# Mutating a minibinder against a Kitasatospora purpeofusca kinase

The target is a serine/threonine-protein kinase from Kitasatospora purpeofusca, possibly just one domain of it.

Target sequence: MPSTRVCEVARAVLSALEAAHAVGIVHRDVKPSNVLLANDGRVLLADFGIAVRDNDTRMTGTGVVIGSLLYLAPERIERGDNGPAGDLFSLGVTLYQALVGTNPFQRSTSSESLAAVLCHHPTSPPHAGGLADLVMQLLNKNPTSRPTAVAAGVILGQSLQPTAPETPPVASELLQSRFDLVRRGYERAQVDEYFALPPHRRPANPQFDLVRRGYHRDQVDEAVRLSGWTEPVPPGP

Starting minibinder: SRMLEEVFDYLIEEAAQHYGIDPAELRRRARAALEELKEEYERLAAGLGSARDKQGLMMRMIAKLVFRVQEVAEEIWDEQQ

In silico complex, binder last:
């Protein structure tokens, strides 16, 4: 599917998810077959009604549908977490498949595919520009590091250039490869959350926990210094 | 051939590539975790009647195996730093 058409799908689905999430409704079954392309060019997300069944009494068990396994978020597989961030992951898989032609987690068996959702890090879709960056953020294994539907819509709007994206947009400060992973680095989720804030809302002196496998401290400290203030404040010891 | 054995083989290759570590070492160090989870699955599955309940248990066992393999891989990676 052409990337411009995929952007239209992304915008429509994000708008629908934003509206649902704002009233506490989680879709739980975002996938290509639930994305309807109307003859007038409208894009609709179907089957919202099924999404509220988890609050039904006897159906709170597994919650797993065999046909939808390839779009399950990692946290749903791990612990049955049915939060709204799962819809954003499922959208990421849907958009990836629309751009690349294949599901990034599909393997020879259902069991291997589930394992791939948990452990495989897909390569960025080629030739998709800023849309690829959004897709990769939606596919973050950590649900707290994924953009919300609102934030994803903003990122998508920044990545869309009607004629030619001549300069990469500054659409995503949540790029997973921005910092090296090292021993005794900063907790990745805390750093990702910090940079998910708009620059003017970022604390000047953030505190990040040190962990065995985290972001390179010097790289993070430099990025904080450059992004949070109009003037450099602590010149060192 | 158990499903968990096939998943284990996949996970070893995936994690070794991701962390840049020796797959033979990862497999050797993670084998005990696989055997523990195979026994746990057999024990818990024997008490379940429905295919839906067994699928849920299978998903939990796969997630546990992924985490155990990743934990071992991170230990090996950390030792190389």
């Amino acid at each position: 599917m052409p990337s411009t058409r995929v952007c239209e799908v992304a915008r429509a689905v994000l708008s629908a998810l934003e509206a649902a999430h704002a009233v506490g409704i989680v879709h739980r079954d975002v996938k290509p077959s639930n994305v309807l392309l109307a003859n007038d060019g409208r894009v609709l997300l179907a089957d919202f009604g099924i999404a509220v069944r988890d609050n039904d009494t006897r159906m709170t068990g597994t919650g797993v549908v065999i046909g939808s396994l390839l779009y399950l978020a990692p946290e749903r597989i791990e612990r049955g977490d049915n939060g709204p961030a799962g819809d954003l992951f499922s959208l990421g898989v849907t958009l990836y498949q629309a751009l690349v032609g294949t599901n990034p987690f599909q393997r020879s068996t259902s069991s291997e595919s589930l394992a791939a959702v948990l452990c495989h890090h897909p390569t960025s879709p080629p030739h998709a520009g800023g849309l690829a960056d959004l897709v990769m953020q939606l596919l973050n294994k950590n649900p707290t590091s994924r953009p919300t539907a609102v934030a994803a819509g903003v990122i998508l709007g920044q990545s869309l250039q009607p004629t030619a994206p001549e300069t990469p947009p500054v659409a995503s400060e949540l790029l997973q490869s921005r910092f090296d992973l090292v021993r005794r680095g900063y907790e990745r989720a805390q750093v990702d959350e910090y940079f998910a804030l708009p620059p003017h809302r970022r604390p000047a002196n953030p505190q990040f926990d040190l962990v065995r496998r985290g972001y390179h401290r010097d790289q993070v400290d430099e990025a904080v210094r450059l992004s949070g203030w109009t003037e450099p404040v602590p010149p060192g010891p | 051939s158990r499903m968990l054995e096939e998943v284990f083989d996949y996970l070893i290759e995936e994690a070794a590539q991701h962390y840049g570590i020796d797959p033979a070492e990862l497999r050797r160090r993670a084998r005990a975790a696989l055997e523990e989870l195979k026994e746990e699955y057999e024990r818990l599955a024997a008490g379940l009647g429905s295919a839906r309940d067994k699928q849920g248990l299978m998903m939990r066992m796969i997630a546990k195996l992924v985490f155990r393999v990743q934990e071992v891989a991170e230990e090996i990676w950390d030792e190389q730093q």

All structures and binding outcomes here were predicted by computer, and none was measured in an experiment.

## Round 1: E6N

With E6N, in the binder's first helix, the design came out far behind in the prediction. The glutamate had only grazed the target's T109 and E112, and the asparagine variant could not be placed reliably on the target. Such faint contacts do not explain so large a setback. The starting sequence remained the working design.

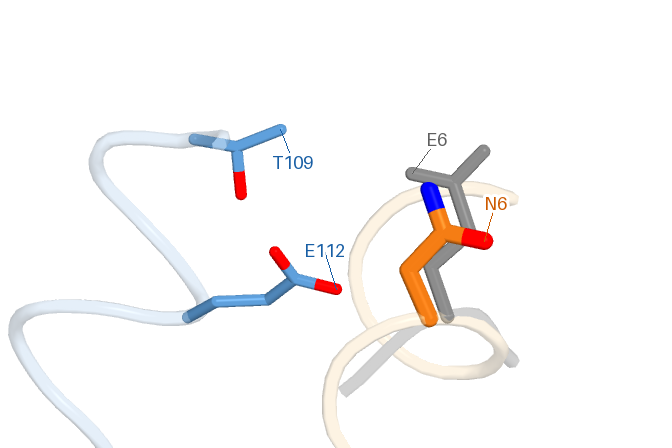
E6N near target T109 and E112, overlaid on the earlier pose, with the old side chain gray, the new one orange and target residues blue. Only one of the repeated predictions is pictured each time, with dashes for its possible hydrogen bonds; the text goes by what most predictions agree on, which may be fewer bonds.

## Round 2: E6Q

E6Q left predicted binding about level and was not kept. Glutamine, which has glutamate's length without its charge, still brushed the target's E112, while binder R52 lost contact with target T62. The negative charge at position 6 therefore seemed dispensable.

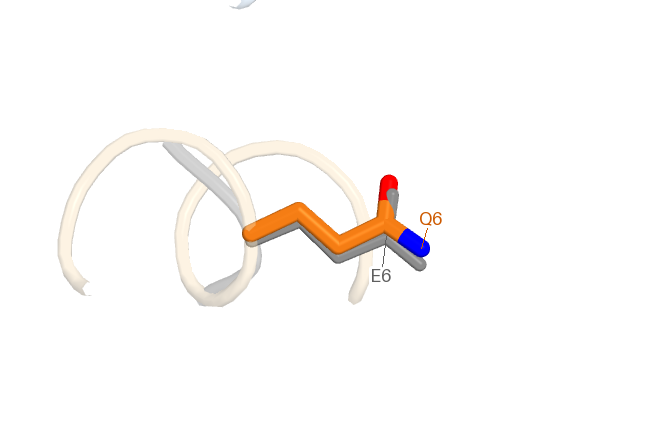
E6Q, with the old binder overlaid on the new pose and no target residue near enough to draw.

## Round 3: E14Q

E14Q, further along the first helix, was expected to hurt badly and was discarded. The glutamate had rested against H120 in a target loop and hydrogen-bonded to it. With glutamine, no dependable binding arrangement emerged. An amide can also form hydrogen bonds, but apparently could not stand in for this carboxylate.

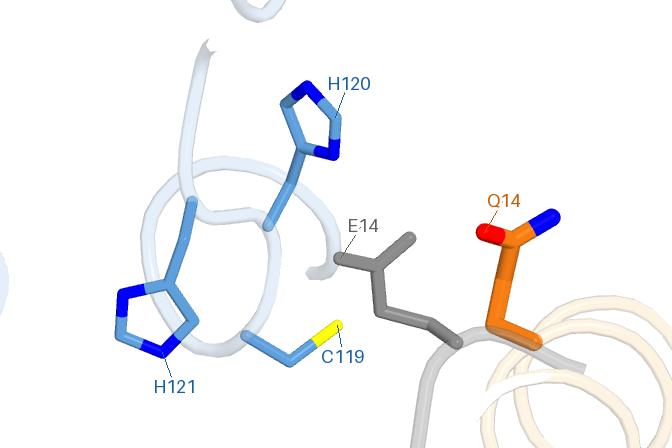
E14Q beside target C119, H120 and H121.

## Round 4: V7A

V7A was expected to make a stronger binder and became the working design. Like valine, the alanine lay against S111 on a target helix. Nearby, the backbone of binder M3 and the side chain of binder E6 gained hydrogen bonds to S111, and E6 settled against target T109. The smaller residue may have let the first helix sit closer, and alanine also suits helices better than valine does.

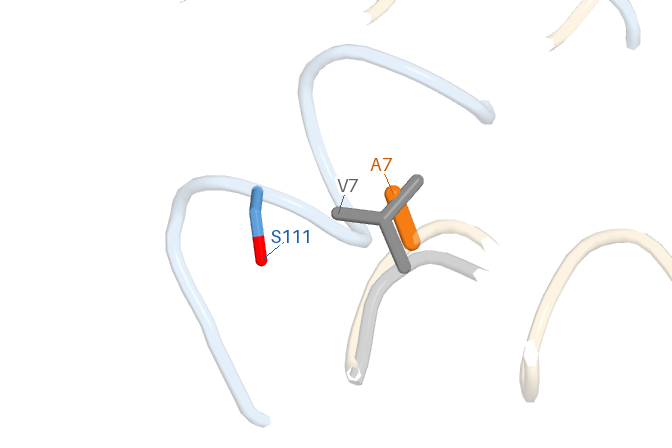
V7A at target S111, with the old binder overlaid on the new pose.

## Round 5: V66I

V66I, in the binder's third helix, fell far behind the working design in the prediction. Valine had nestled against the target's A115 and L118, whereas the isoleucine variant found no trustworthy placement. Both side chains are branched and hydrophobic, so the likely problem was a lack of room for the extra carbon. Valine stayed.

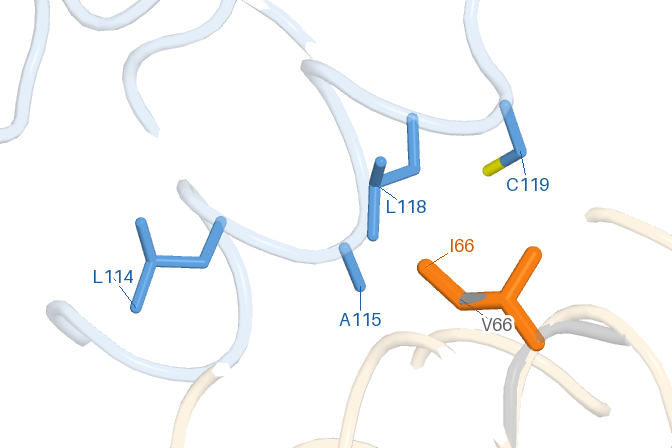
V66I among target L114, A115, L118 and C119, overlaid on the earlier pose.

## Round 6: A63Q

A63Q was expected to yield a much weaker binder and was dropped. This third-helix alanine had sat against the target's helical residue E78, and with glutamine the modelled complex became uncertain. Where a lone methyl group already reaches the target, a long polar side chain may simply not fit.

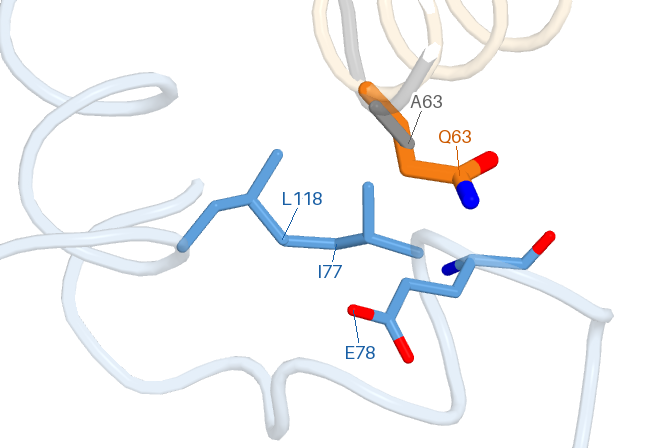
A63Q next to target I77, E78 and L118.

## Round 7: I62L

I62L came out behind in the prediction, so isoleucine was retained. From the third helix, it had touched the target's S111, L114 and A115, while leucine kept only L114. The two are equal in size but branch at different carbons, suggesting that this patch depends on shape as well as hydrophobicity.

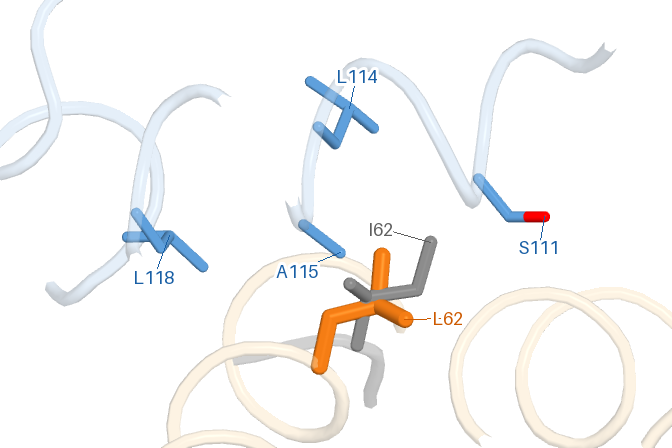
I62L facing target S111, L114, A115 and L118.

## Round 8: A63T

A63T was expected to hurt, and the working design stood. Threonine preserved the contact with target E78, but binder V66 lost touch with target A115. The moderate setback here and the large one with glutamine both fit a cramped site that tolerates added bulk poorly.

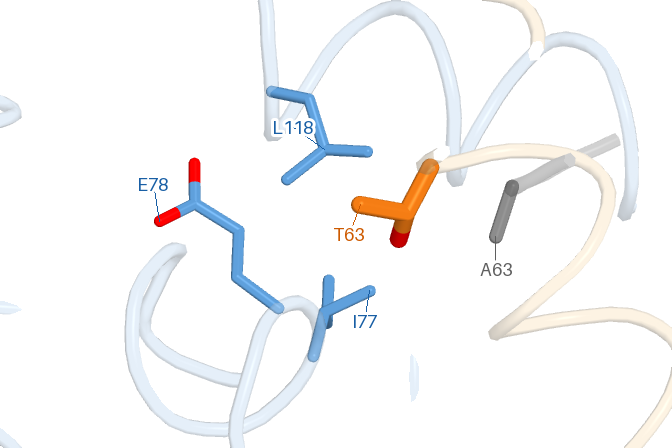
A63T next to target I77, E78 and L118.

## Round 9: I62F

The prediction put I62F far behind, and it was set aside. Phenylalanine reached the target's S111 and L114 but, like leucine, missed A115. Binder M3 and A7 also stopped resting against S111, and binder V66 parted from A115. The rigid ring plausibly wedged the surfaces apart, disturbing both contacting helices.

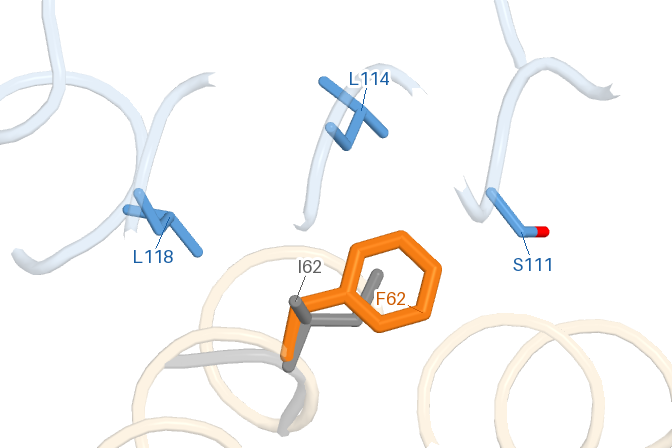
I62F by target S111, L114 and L118, with the old binder overlaid on the new pose.

## Round 10: R60H

R60H, in the third helix, made little predicted difference and was not adopted. Arginine had only skimmed the target's I77 and E78, whereas histidine hydrogen-bonded to the E78 backbone.

Elsewhere, binder E14 gained contact with target C119, and the backbone of binder H18 bonded to target R184. A backbone hydrogen bond from binder Q17 to target R217 disappeared, as did binder V66's contact with target A115. The gains and losses may have cancelled.

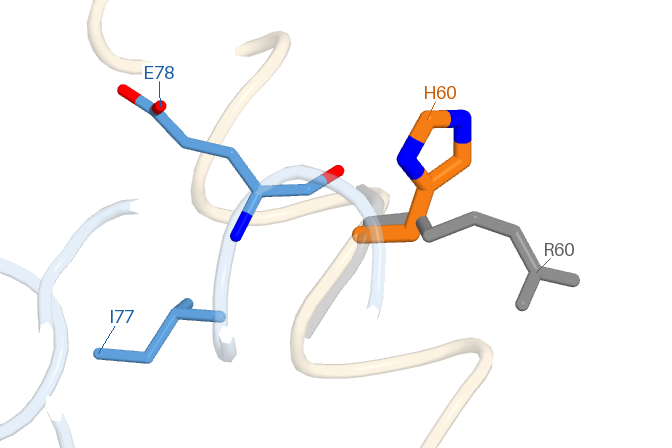
R60H near target I77 and E78, with the old binder overlaid on the new pose.

## Round 11: E14Q

Tried again, now alongside V7A, E14Q was expected to give a weaker binder and was not kept. In this working design, the glutamate lay close to the target's D218, which is also negatively charged. Glutamine removed that potential repulsion but held no lasting contact of its own, although binder Q55 picked up target V65. Relieving a like-charge pairing was apparently not enough when the replacement engaged nothing.

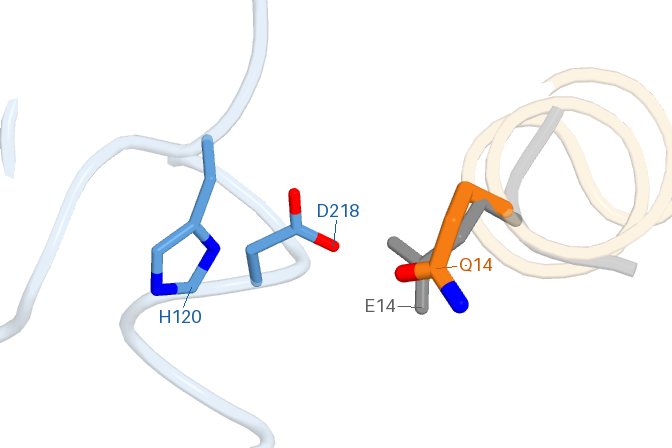
E14Q near target H120 and D218.

## Round 12: M3G

M3G came out ahead in the prediction and joined V7A in the working design. Near the start of the first helix, methionine had both leaned on target S111 and hydrogen-bonded to it through the backbone. Glycine kept just the bond.

The backbone of binder H18 gained a hydrogen bond to target R184. Meanwhile, binder E6 and Q17 lost their bonds to target S111 and R217 respectively, and binder V66 left target A115. These shifts do not clearly explain the gain, though less bulk beside S111 may have helped, as at position 7.

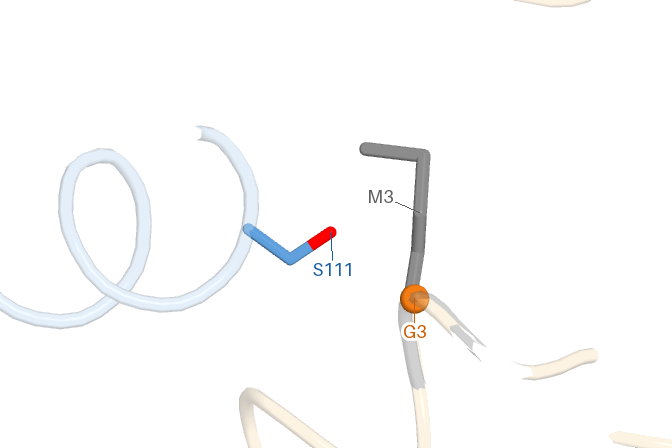
M3G at target S111, with the old binder overlaid on the new pose.

## Round 13: E14Y

With E14Y, predicted binding held roughly steady, so glutamate stayed. It had been touching target C119 and hydrogen-bonding to H120. Tyrosine lay against C119 and D218, bonding to the backbone of the former and to the latter. Unlike glutamine, it supplied replacement contacts, which may be why it was tolerated.

Further off, binder V66 regained target A115 and binder D78 formed a salt bridge with target R184. However, binder L11 lost target C119, and binder H18 lost its bonds to target R183 and R184.

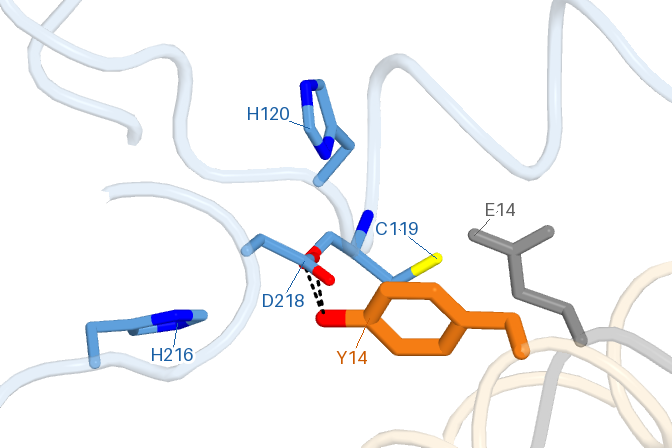
E14Y among target C119, H120, H216 and D218.

## Round 14: H18Q

H18Q was expected to hurt and was left out. This first-helix histidine had hydrogen-bonded to the backbone of R183 on a target strand, while its own backbone bonded to target R184 and R217. The variant bound in a different modelled orientation, with glutamine against target T109. Histidine may thus help fix the binder's position, although the rearrangement makes any single bond hard to blame.

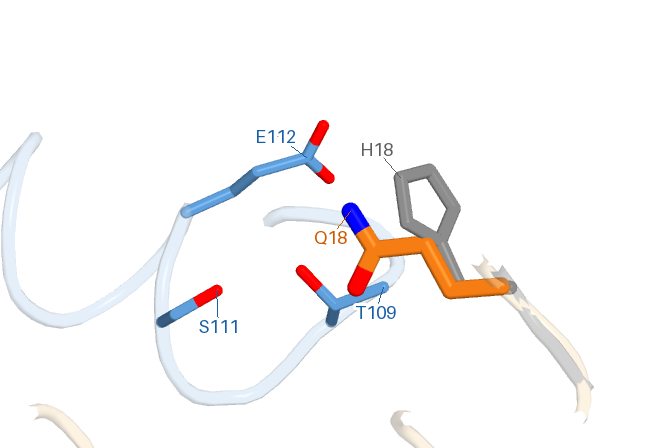
H18Q with target T109, S111 and E112, the old binder overlaid on the new pose.

## Round 15: R52Q

R52Q was expected neither to help nor to hurt appreciably, and the working design was unchanged. The third-helix arginine had rested on target T62, and glutamine touched neighbouring G63 instead. Arginine had formed no salt bridge with the target, so its charge probably mattered little.

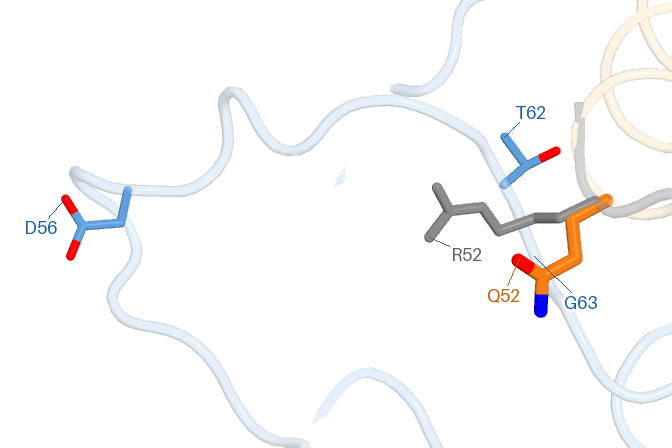
R52Q near target D56, T62 and G63.

## Round 16: E6D

E6D finished about even in the prediction and was not carried forward. Glutamate had lain against target T109 and hydrogen-bonded to it, while the shorter aspartate touched target E112 instead. With both aspartate and glutamine tolerated, neither shortness nor loss of charge alone explains asparagine's result, though aspartate was tried in a different background.

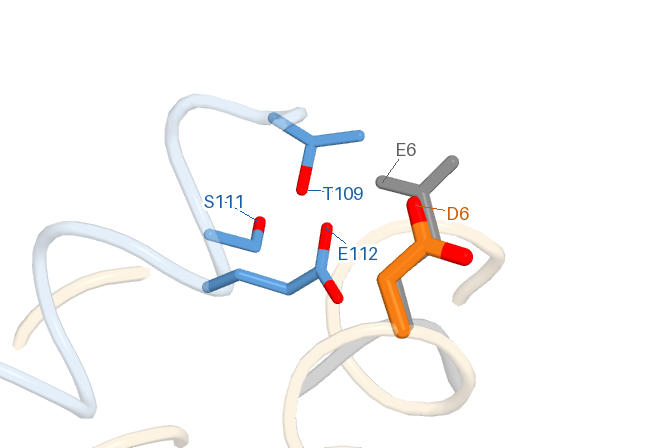
E6D near target T109, S111 and E112.

## The resulting design

The best design combined V7A and M3G and was expected to be a stronger binder than the starting sequence, with a confidently modelled interface.

Final sequence: SRGLEEAFDYLIEEAAQHYGIDPAELRRRARAALEELKEEYERLAAGLGSARDKQGLMMRMIAKLVFRVQEVAEEIWDEQQ

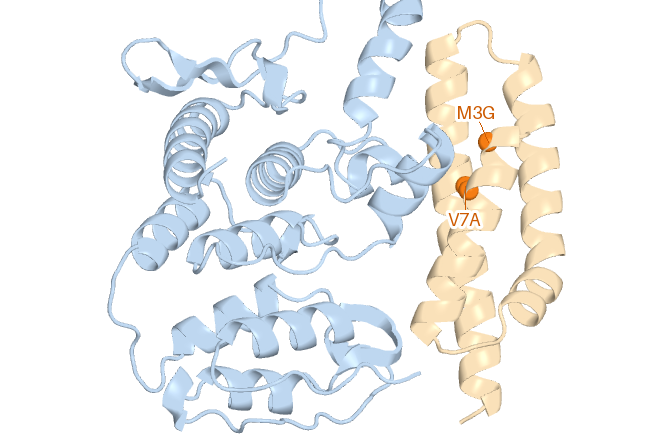
The final complex, with the target pale blue, the binder pale orange and the changed side chains as orange spheres.

## What the predictions favor

The interface centres on the target helix from S111 to C119. Facing S111, the predictions favor small binder residues: glycine at 3 and alanine at 7. On the third helix they favor closely fitted nonpolar side chains, namely isoleucine at 62, valine at 66 and, against target E78, alanine at 63. Added bulk at these positions is best avoided, as is leucine's different branching at 62.

Toward the target's C119, H120 and R183, the predictions favor side chains that hold hydrogen bonds: glutamate or tyrosine at binder position 14 and histidine at 18, with glutamine disfavored at both. Binder positions 52 and 60 tolerated the mutations tried, and position 6 accepted glutamate, glutamine or aspartate but not asparagine.

Other modelled contacts were never tested by mutation. Binder Y10 and L11 lay along the central target helix, with Y10 also bonding to target R107, and binder M59 touched target I77 and L114. Binder Y19 and W77 rested against target arginines, while binder E74 formed salt bridges with target R183 and R212, and binder D78 with R212. These suggest aromatic and acidic partners for that arginine-rich patch.